The target was a DUF2116 family Zn-ribbon domain-containing protein from Flavobacteriia.

Target sequence, possibly a single domain: MSSICKNCGTVIRGRVDKKYCDDSCRSSYHNNKYGDVTRTMRSTHRLLRRNWKILSHYYNNGATEVSYGLLHSEGFIPEYVTGVIVNESTVKYRCYEYTFEIDNEGCIHIDAGYEGY

Starting nanobody, numbered sequentially like the target: QVQLQESGGGSVQPGGSLTLSCAASGYTGLFFTVGWFRQAPGKENEGVAAILVNLGVTTYADSVKGRFTISRDNAKDTVYLRMNSLKPEDTAIYYCASKNLPNLSLGGFDYWGQGTQVTVSS

The predicted pose of the binder on its target:
């Protein structure tokens, strides 16, 4: 009696209830099945962490008002945030403990704290 | 290159309705703001409404709250201004404008359409 590996399609010798050749085939099957969402999550986390590092750097060095163009040239992507706070005609963006606004002159204003969660 | 084209202007009686359209193209990035502005004869240009297009978040001038609605289509290519309960005071040239700054302030718009006339007359 034999079964077929779910990952590679090779005949598995031994137990009839075995679904994979080995741990390598099992891992490959799961990576293929869930790989797209895992890759997206990792990519999103990388962008959020980059934004966080940039905000953290400027805030902690006392430069809480910085041009968007400068931050953008360093890889800041304001579309990747952990929250949006909307009050009437104002929009604040949150990246973990930092909040920022972008004014009409293209300056980013950075603040810190978990206020408004 | 951002390009804006208004349409839907015309004449209507007081209490009537019109919907303006702004076909917008050429933006880069995921966040941009589109607004509607108006200029009546002898008056300053006035912000009417704005939408942060990707988020769908909106703001309105006090003079139009409850009567006007700004929205966008699912493809995010077109922004609309639905104007209800129109008054003679709403008579103006209406302009579509955009900015690549993701805030809802009714100022700081860089790109402008040519305008469309709205006339509300008894």
């Amino acid at each position: 009696m034999s079964s077929i590996c779910k990952n590679c399609g090779t005949v598995i010798r031994g137990r009839v209830d075995k679904k994979y050749c080995d741990d390598s085939c099992r891992s490959s099957y799961h990576n293929n099945k869930y790989g797209d969402v895992t890759r997206t999550m990792r990519s999103t986390h990388r962008l959020l962490r980059r934004n966080w590092k940039i905000l953290s750097h400027y805030y902690n060095n006392g430069a809480t008002e910085v041009s968007y163009g400068l931050l953008h040239s360093e890889g800041f992507i304001p579309e990747y945030v952990t929250g949006v706070i909307v009050n009437e005609s104002t929009v604040k963006y949150r990246c973990y403990e930092y909040t920022f606004e972008i004014d009409n002159e293209g300056c980013i204003h950075i603040d810190a704290g978990y206020e408004g969660y | 290159q951002v390009q804006l084209q208004e349409s839907g202007g015309g004449s209507v009686q007081p209490g009537g309705s019109l919907t303006l359209s702004c076909a917008a193209s050429g933006y880069t990035g995921l966040f941009f703001t589109v607004g509607w502005f108006r200029q009546a004869p002898g008056k300053e240009n006035e912000g009417v409404a704005a939408i942060l297009v990707n988020l769908g978040v909106t703001t309105y001038a006090d003079s139009v709250k409850g009567r006007f609605t700004i929205s966008r289509d699912n493809a995010k290519d077109t922004v609309y201004l639905r104007m209800n309960s129109l008054k003679p005071e709403d008579t103006a040239i209406y302009y579509c404008a955009s900015k690549n700054l993701p805030n809802l302030s009714l100022g700081g718009f860089d790109y402008w359409g040519q305008g469309t006339q709205v006339t509300v007359s008894s």

All structures and outcomes here were predicted by computation, and none was measured.

The first trial made F31L, N103L and S105N in the binder. Phe31 in CDR1 had rested against the target's Pro78, Glu79 and Tyr93. In CDR3, Asn103 had hydrogen-bonded to the backbone of target Ile102, and both it and Ser105 to target Asn104. The complex was predicted to be looser than with the starting design, which remained the current lead. The variant could not be placed reliably, perhaps because leucines offered neither an aromatic face nor side-chain hydrogen bonds.

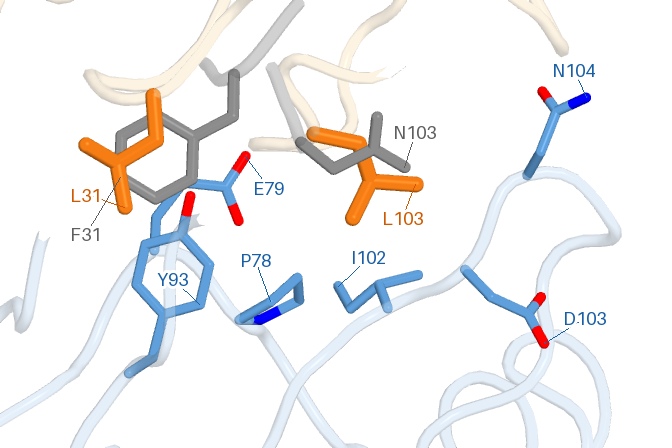
F31L and N103L near target Pro78, Glu79, Tyr93, Ile102 and Asn104, with old side chains gray, new ones orange and target residues blue. Throughout, dashed lines are the polar contacts of just the one model drawn; the text follows the consensus of the predictions, so the two can differ.

Trial 2 combined L30F and P102G. Leu30 had touched target Glu79 and bonded to it through its own backbone, while Pro102 lay against target Tyr93 and Ile102. Predicted affinity increased, and the variant became the current lead. Phe30 still touched Glu79, without the bond. Gly102 gave up proline's packing but kept its backbone hydrogen bond to Tyr93. Binder Phe31 left Glu79 and reached Ile102, possibly using room the proline had vacated.

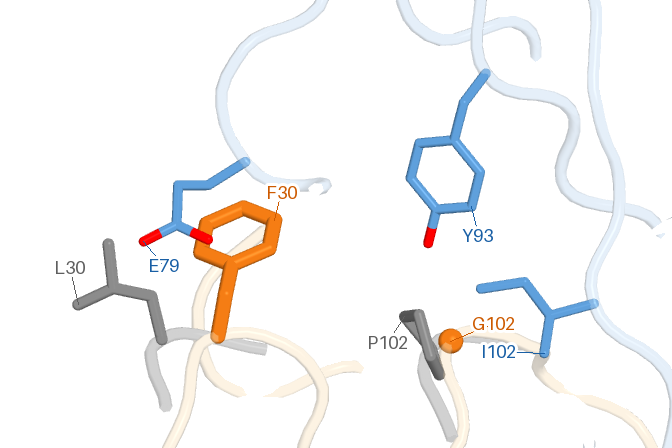
P102G and L30F beside target Glu79, Tyr93 and Ile102.

Trial 3 paired F30L, at the contact with target Glu79, with V57I in CDR2, where valine had met target Val86. Relative to the current lead, modelled binding deteriorated. No dependable binding mode emerged. Returning to leucine may have removed useful ring surface, or isoleucine may have crowded Val86.

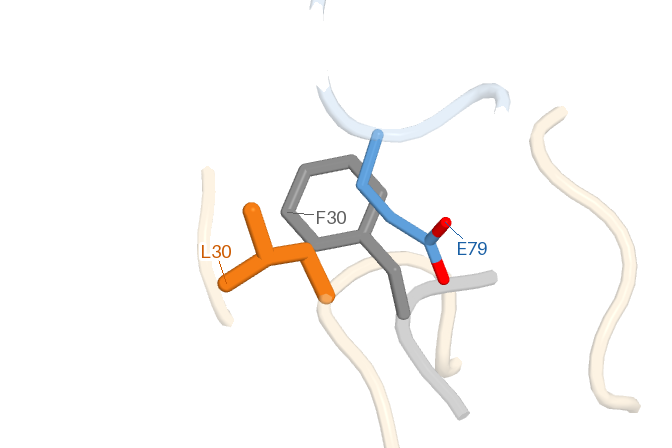
F30L beside target Glu79.

Trial 4 introduced S105Q and G107H. Ser105 had hydrogen-bonded to target Asn104, which Gly107 only grazed. The variant performed better than the current lead in the prediction and replaced it. Gln105 hydrogen-bonded to the backbone and side chain of target Ser89, and His107 engaged Asn104 through its own backbone and side chain. Longer polar residues apparently suited these loops. Binder Phe30 also gained target Pro78, and Phe31 gained Tyr68.

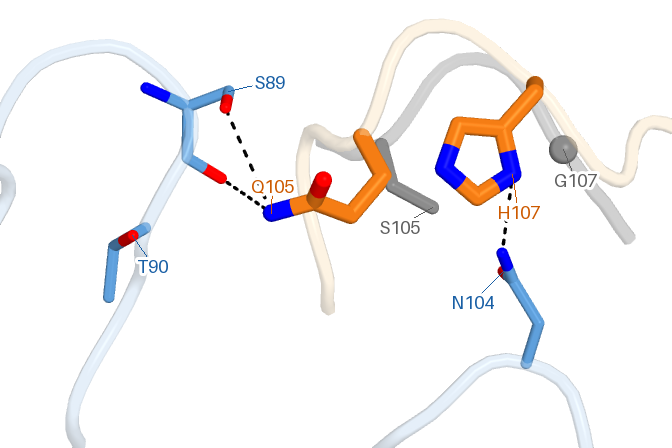
S105Q and G107H with target Ser89, Thr90 and Asn104.

Trial 5 made T59L, K99H and G102H. Thr59 had touched target Ser89 and bonded to the backbone of Glu88. Lys99 had hydrogen-bonded to target Asn104, and the Gly102 backbone to Tyr93. Together the replacements sharply reduced predicted binding. The complex was left uncertain; a missing hydroxyl at 59, shorter reach at 99 or bulk at 102 could each have contributed.

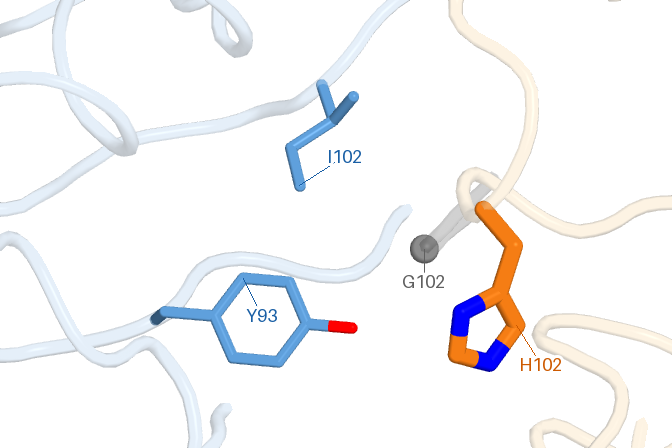
G102H laid onto the earlier design's pose, near target Tyr93 and Ile102.

Trial 6 brought together F31Q, K99Q and H107L. Phe31 had nestled among target Tyr68, Pro78, Tyr93 and Ile102, while Lys99 and His107 hydrogen-bonded to target Asn104. The complex was likely much looser than with the current lead. Its geometry was unresolved. Glutamine was presumably a poor match for the hydrophobic patch, and leucine could not reproduce histidine's side-chain bond.

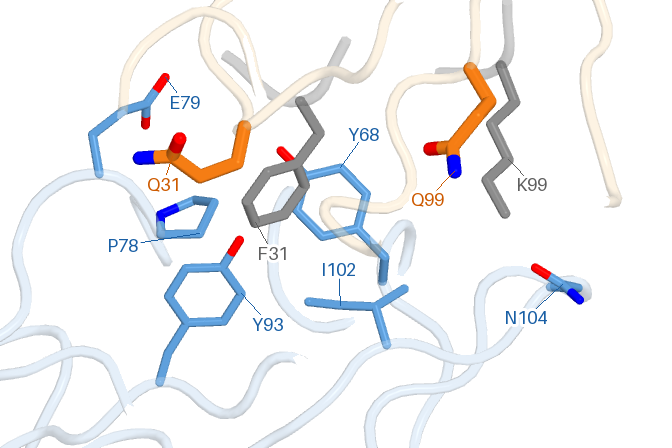
F31Q and K99Q with target Tyr68, Pro78, Tyr93, Ile102 and Asn104.

Trial 7 tested G102L and N103T. The Gly102 backbone had bonded to target Tyr93, and Asn103 to target Asn104 and the Ile102 backbone. Expected affinity dropped steeply. No trustworthy arrangement was found. Leucine may have obstructed the loop's approach, and threonine may have lacked asparagine's reach.

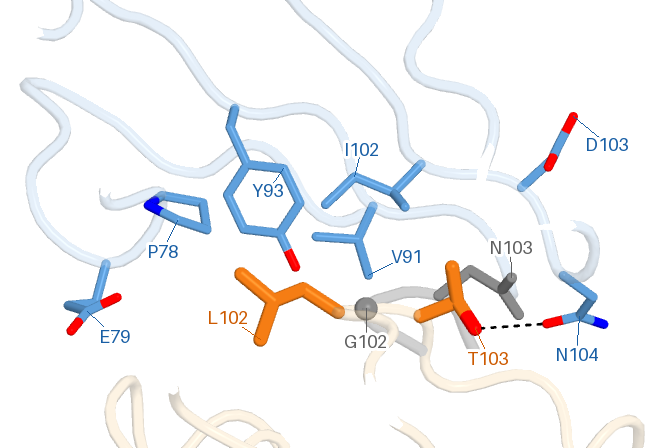
G102L and N103T near target Val91, Tyr93, Ile102 and Asn104.

Trial 8 put G102V and N103S at the same positions, facing target Tyr93, Ile102 and Asn104. Against the current lead, computed binding deteriorated greatly. The placement was again doubtful, suggesting that even valine was awkward at 102, that a short hydroxyl could not replace the amide at 103, or both.

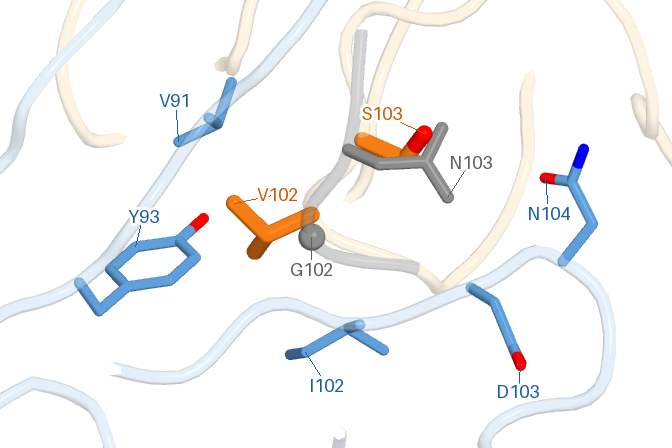
G102V and N103S laid onto the earlier design's pose, near target Val91, Tyr93, Ile102 and Asn104.

Trial 9 combined F30L, Q105G and L106F. Phe30 had leaned on target Pro78 and Glu79, Gln105 had bonded to target Ser89, and Leu106 had no lasting contact. The variant was predicted to perform far worse than the current lead. It found no settled position, plausibly because it had shed both a ring and a hydrogen-bonding side chain.

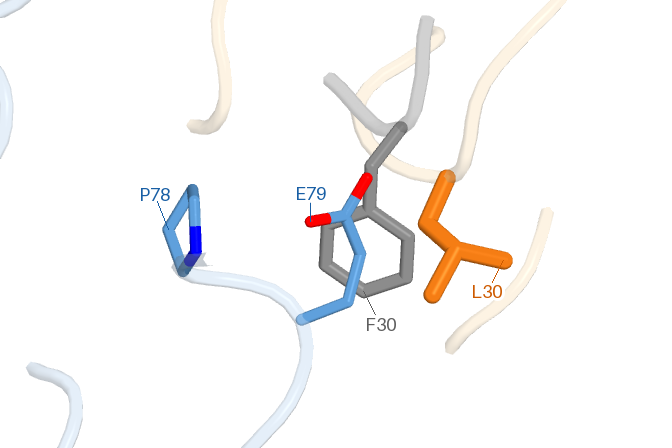
F30L beside target Pro78 and Glu79.

Trial 10 made F31Y and T59V. Phe31 had occupied the patch around target Tyr93, and Thr59 had touched target Ser89 and bonded to the Glu88 backbone. The pair reduced modelled binding. Tyr31 kept the same neighbors, while Val59 kept Ser89 but lost the Glu88 bond. Binder Leu104 also slipped off Ser89, and Gln105 lost its bond to that side chain. Removing threonine's hydroxyl may have loosened this edge, although a cost from tyrosine could not be excluded.

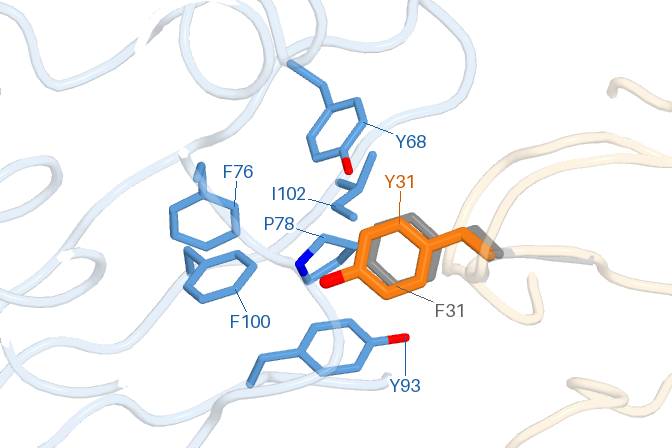
F31Y among target Tyr68, Phe76, Pro78, Tyr93, Phe100 and Ile102.

Trial 11 joined F31L, in that same patch, with Q105N, where glutamine had bonded to target Ser89. The complex was expected to be far looser than with the current lead. The binder's position became uncertain. Both replacements kept the general chemistry but were smaller, so fit and reach probably mattered.

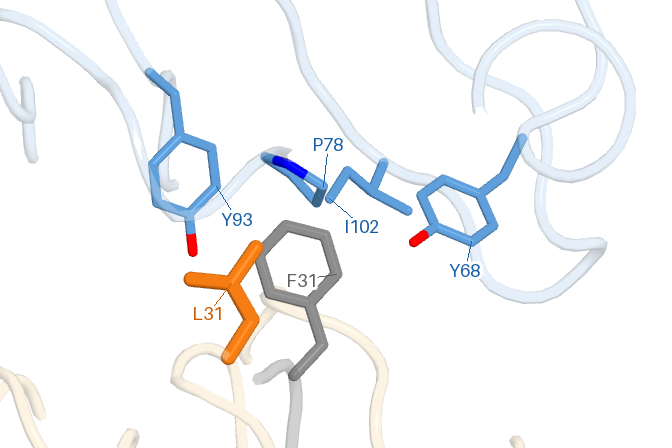
F31L among target Tyr68, Pro78, Tyr93 and Ile102.

Trial 12 introduced T33V, N54R and G108T. Neither Thr33 in CDR1 nor Asn54 in CDR2 had held a steady contact, and Gly108 had only brushed target Asn104. Predicted affinity rose greatly, making this the current lead. Arg54 formed a salt bridge with target Glu79, Thr108 settled against Asn104, and Val33 stayed clear of the target. Binder Phe30, Phe31 and Val57 gained target Tyr93, Ile108 and Val91, respectively. Binder Gly102 lost its bond to Tyr93, Leu101 left Asn104, and Asn103 lost its side-chain bond there. Charge pairing and wider packing offered a plausible explanation, but no replacement was tested alone.

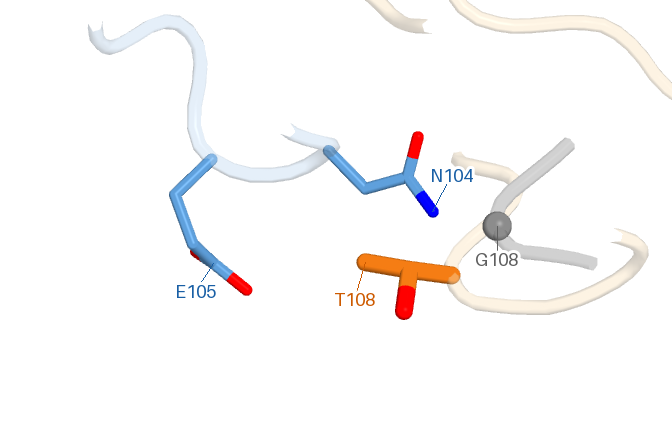
G108T beside target Asn104 and Glu105.

Trial 13 made F30Y, V57I and T58E. Phe30 had covered target Pro78, Glu79 and Tyr93, Val57 had met target Val86 and Val91, and Thr58 had skimmed target Glu88. Relative to the current lead, computed binding deteriorated badly. No reliable complex emerged. Glu58 may have repelled Glu88, while the additions at 30 and 57 may have crowded existing contacts.

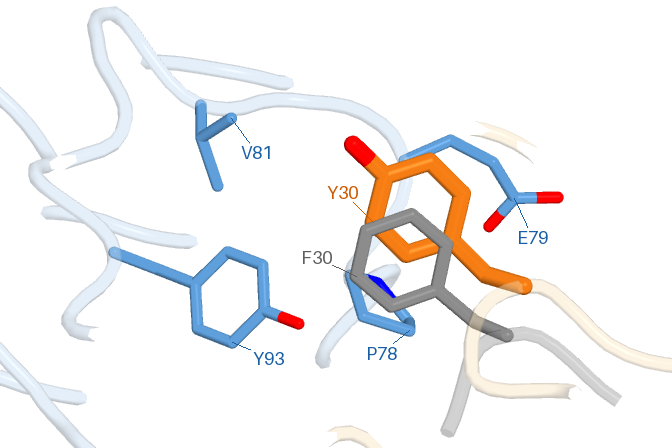
F30Y near target Pro78, Glu79, Val81 and Tyr93.

Trial 14 paired L101G with N103D. Leu101 had lain against target Tyr68, Ile102 and Gly106. Asn103 had touched target Thr90 and bonded to the Val91 and Ile102 backbones, with its own backbone bonding to Asn104. The variant performed far worse than the current lead in the model. Both new residues made only glancing contacts. Binder Leu55 gained target Val84 and Gly102 bonded to the Ile102 backbone, but Val57, Lys99 and Gln105 each lost contact in part. Glycine removed hydrophobic surface, and aspartate, unable to donate side-chain hydrogen bonds, probably suited the target's backbone poorly.

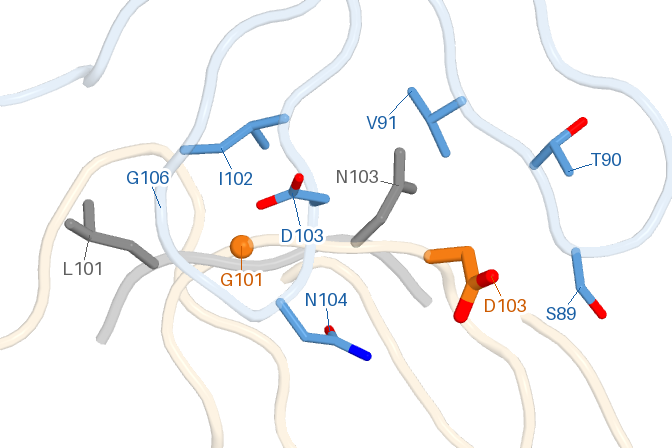
N103D and L101G with target Ser89, Thr90, Val91, Ile102, Asn104 and Gly106.

Trial 15 tested N103T and Q105S. Asn103 had bridged the backbones of target Val91 and Ile102, and Gln105 had bonded to target Thr90 and the Ser89 backbone. These replacements reduced predicted binding. Thr103 touched target Asp103 and bonded to Asn104 but lost the bridge, while Ser105 only skimmed Ser89 and Asn104. Binder Val57, Lys99 and His107 also gave up contacts. The shorter side chains apparently could not span the same gaps.

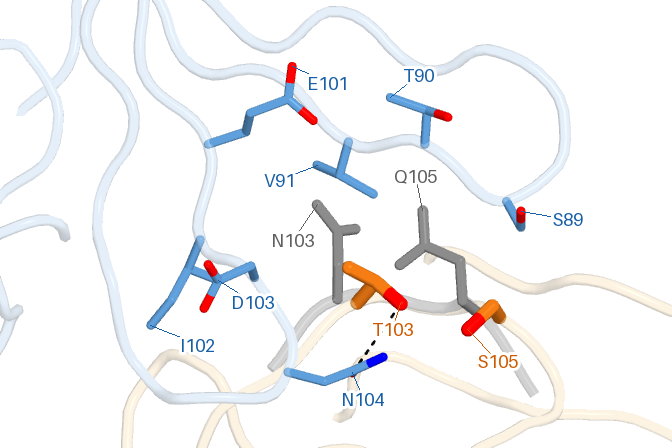
N103T and Q105S near target Ser89, Thr90, Val91, Ile102, Asp103 and Asn104.

Trial 16 combined F31Y and N103V. Phe31 had sat among target Tyr68, Pro78, Tyr93, Ile102 and Ile108, and Asn103 had made the backbone bridge. The complex was likely far looser than with the current lead. It could not be modelled with confidence. Tyrosine had been accommodated in trial 10, which cast more suspicion on valine's inability to form that bridge.

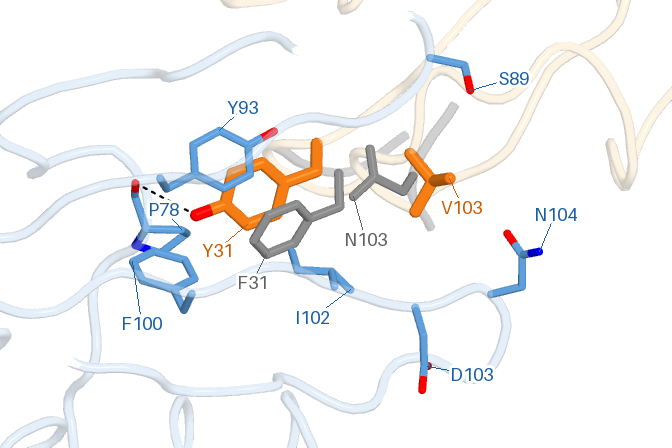
F31Y and N103V near target Pro78, Ser89, Tyr93, Ile102 and Asn104.

Trial 17 made F30W and L104F. Phe30 had rested on target Pro78, Glu79 and Tyr93, and Leu104 on target Ser89 and Val91. Expected affinity fell sharply. No credible docking remained, perhaps because one or both larger side chains overfilled their sites.

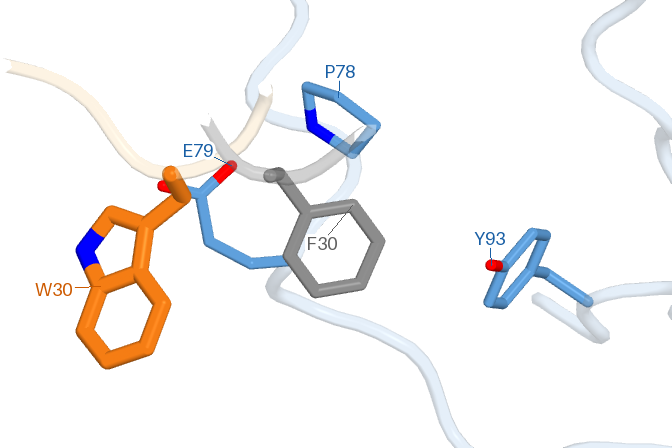
F30W beside target Pro78, Glu79 and Tyr93.

Trial 18 introduced L55R, K99R and L104I. Leu55 had touched target Tyr93, Lys99 had bonded to and lain against target Asn104, and Leu104 had met target Ser89 and Val91. Compared with the current lead, modelled binding deteriorated greatly. The arrangement was too uncertain to show why, though Arg55 would have brought charge to a largely hydrophobic contact.

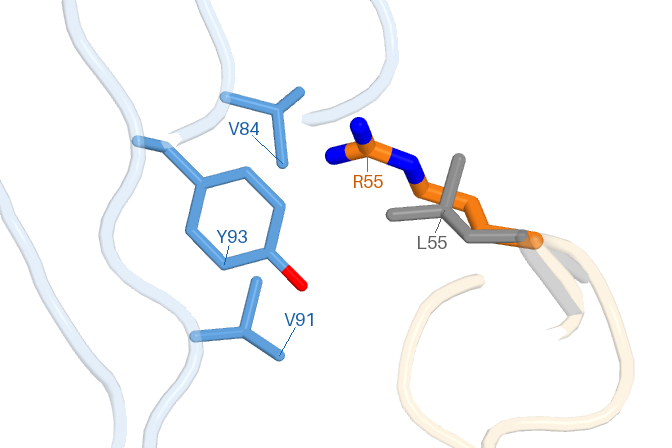
L55R laid onto the earlier design's pose, near target Val84, Val91 and Tyr93.

The best design overall came from trial 12 and carried L30F, T33V, N54R, P102G, S105Q, G107H and G108T. It had a confidently modelled interface and was predicted to bind far better than the start.

Final sequence: QVQLQESGGGSVQPGGSLTLSCAASGYTGFFFVVGWFRQAPGKENEGVAAILVRLGVTTYADSVKGRFTISRDNAKDTVYLRMNSLKPEDTAIYYCASKNLGNLQLHTFDYWGQGTQVTVSS

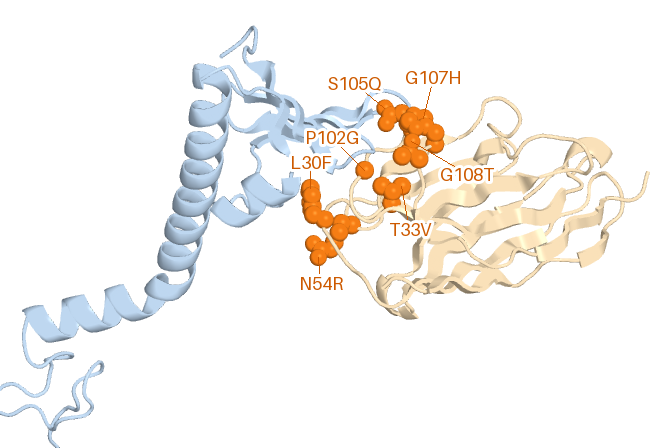
The final complex, with the target pale blue, the binder pale orange and side chains that differ from the start as orange spheres.

The predictions favored a hydrophobic center with polar contacts around it, although every trial changed several residues, leaving each preference an inference. Phenylalanines at binder positions 30 and 31, helped by Leu55 and Leu101, covered the target surface formed by Tyr68, Pro78, Tyr93, Ile102 and Ile108. Modest aliphatic side chains at Leu52, Val57 and Leu104 met target Val91, with Val57 also reaching Val86. A positive charge at binder position 54 complemented target Glu79.

The favored polar residues had both the reach and the groups for hydrogen bonding: Asn103 for the target's Val91 and Ile102 backbones, Gln105 and Thr59 for the region around target Ser89, and Lys99 and His107 for target Asn104, with Thr108 alongside. Glycine suited binder position 102. The predictions argued against combinations that put histidine, leucine or valine there, replaced Asn103 or either phenylalanine, shortened Gln105, enlarged Val57 or Leu104, or placed an acid near target Glu88.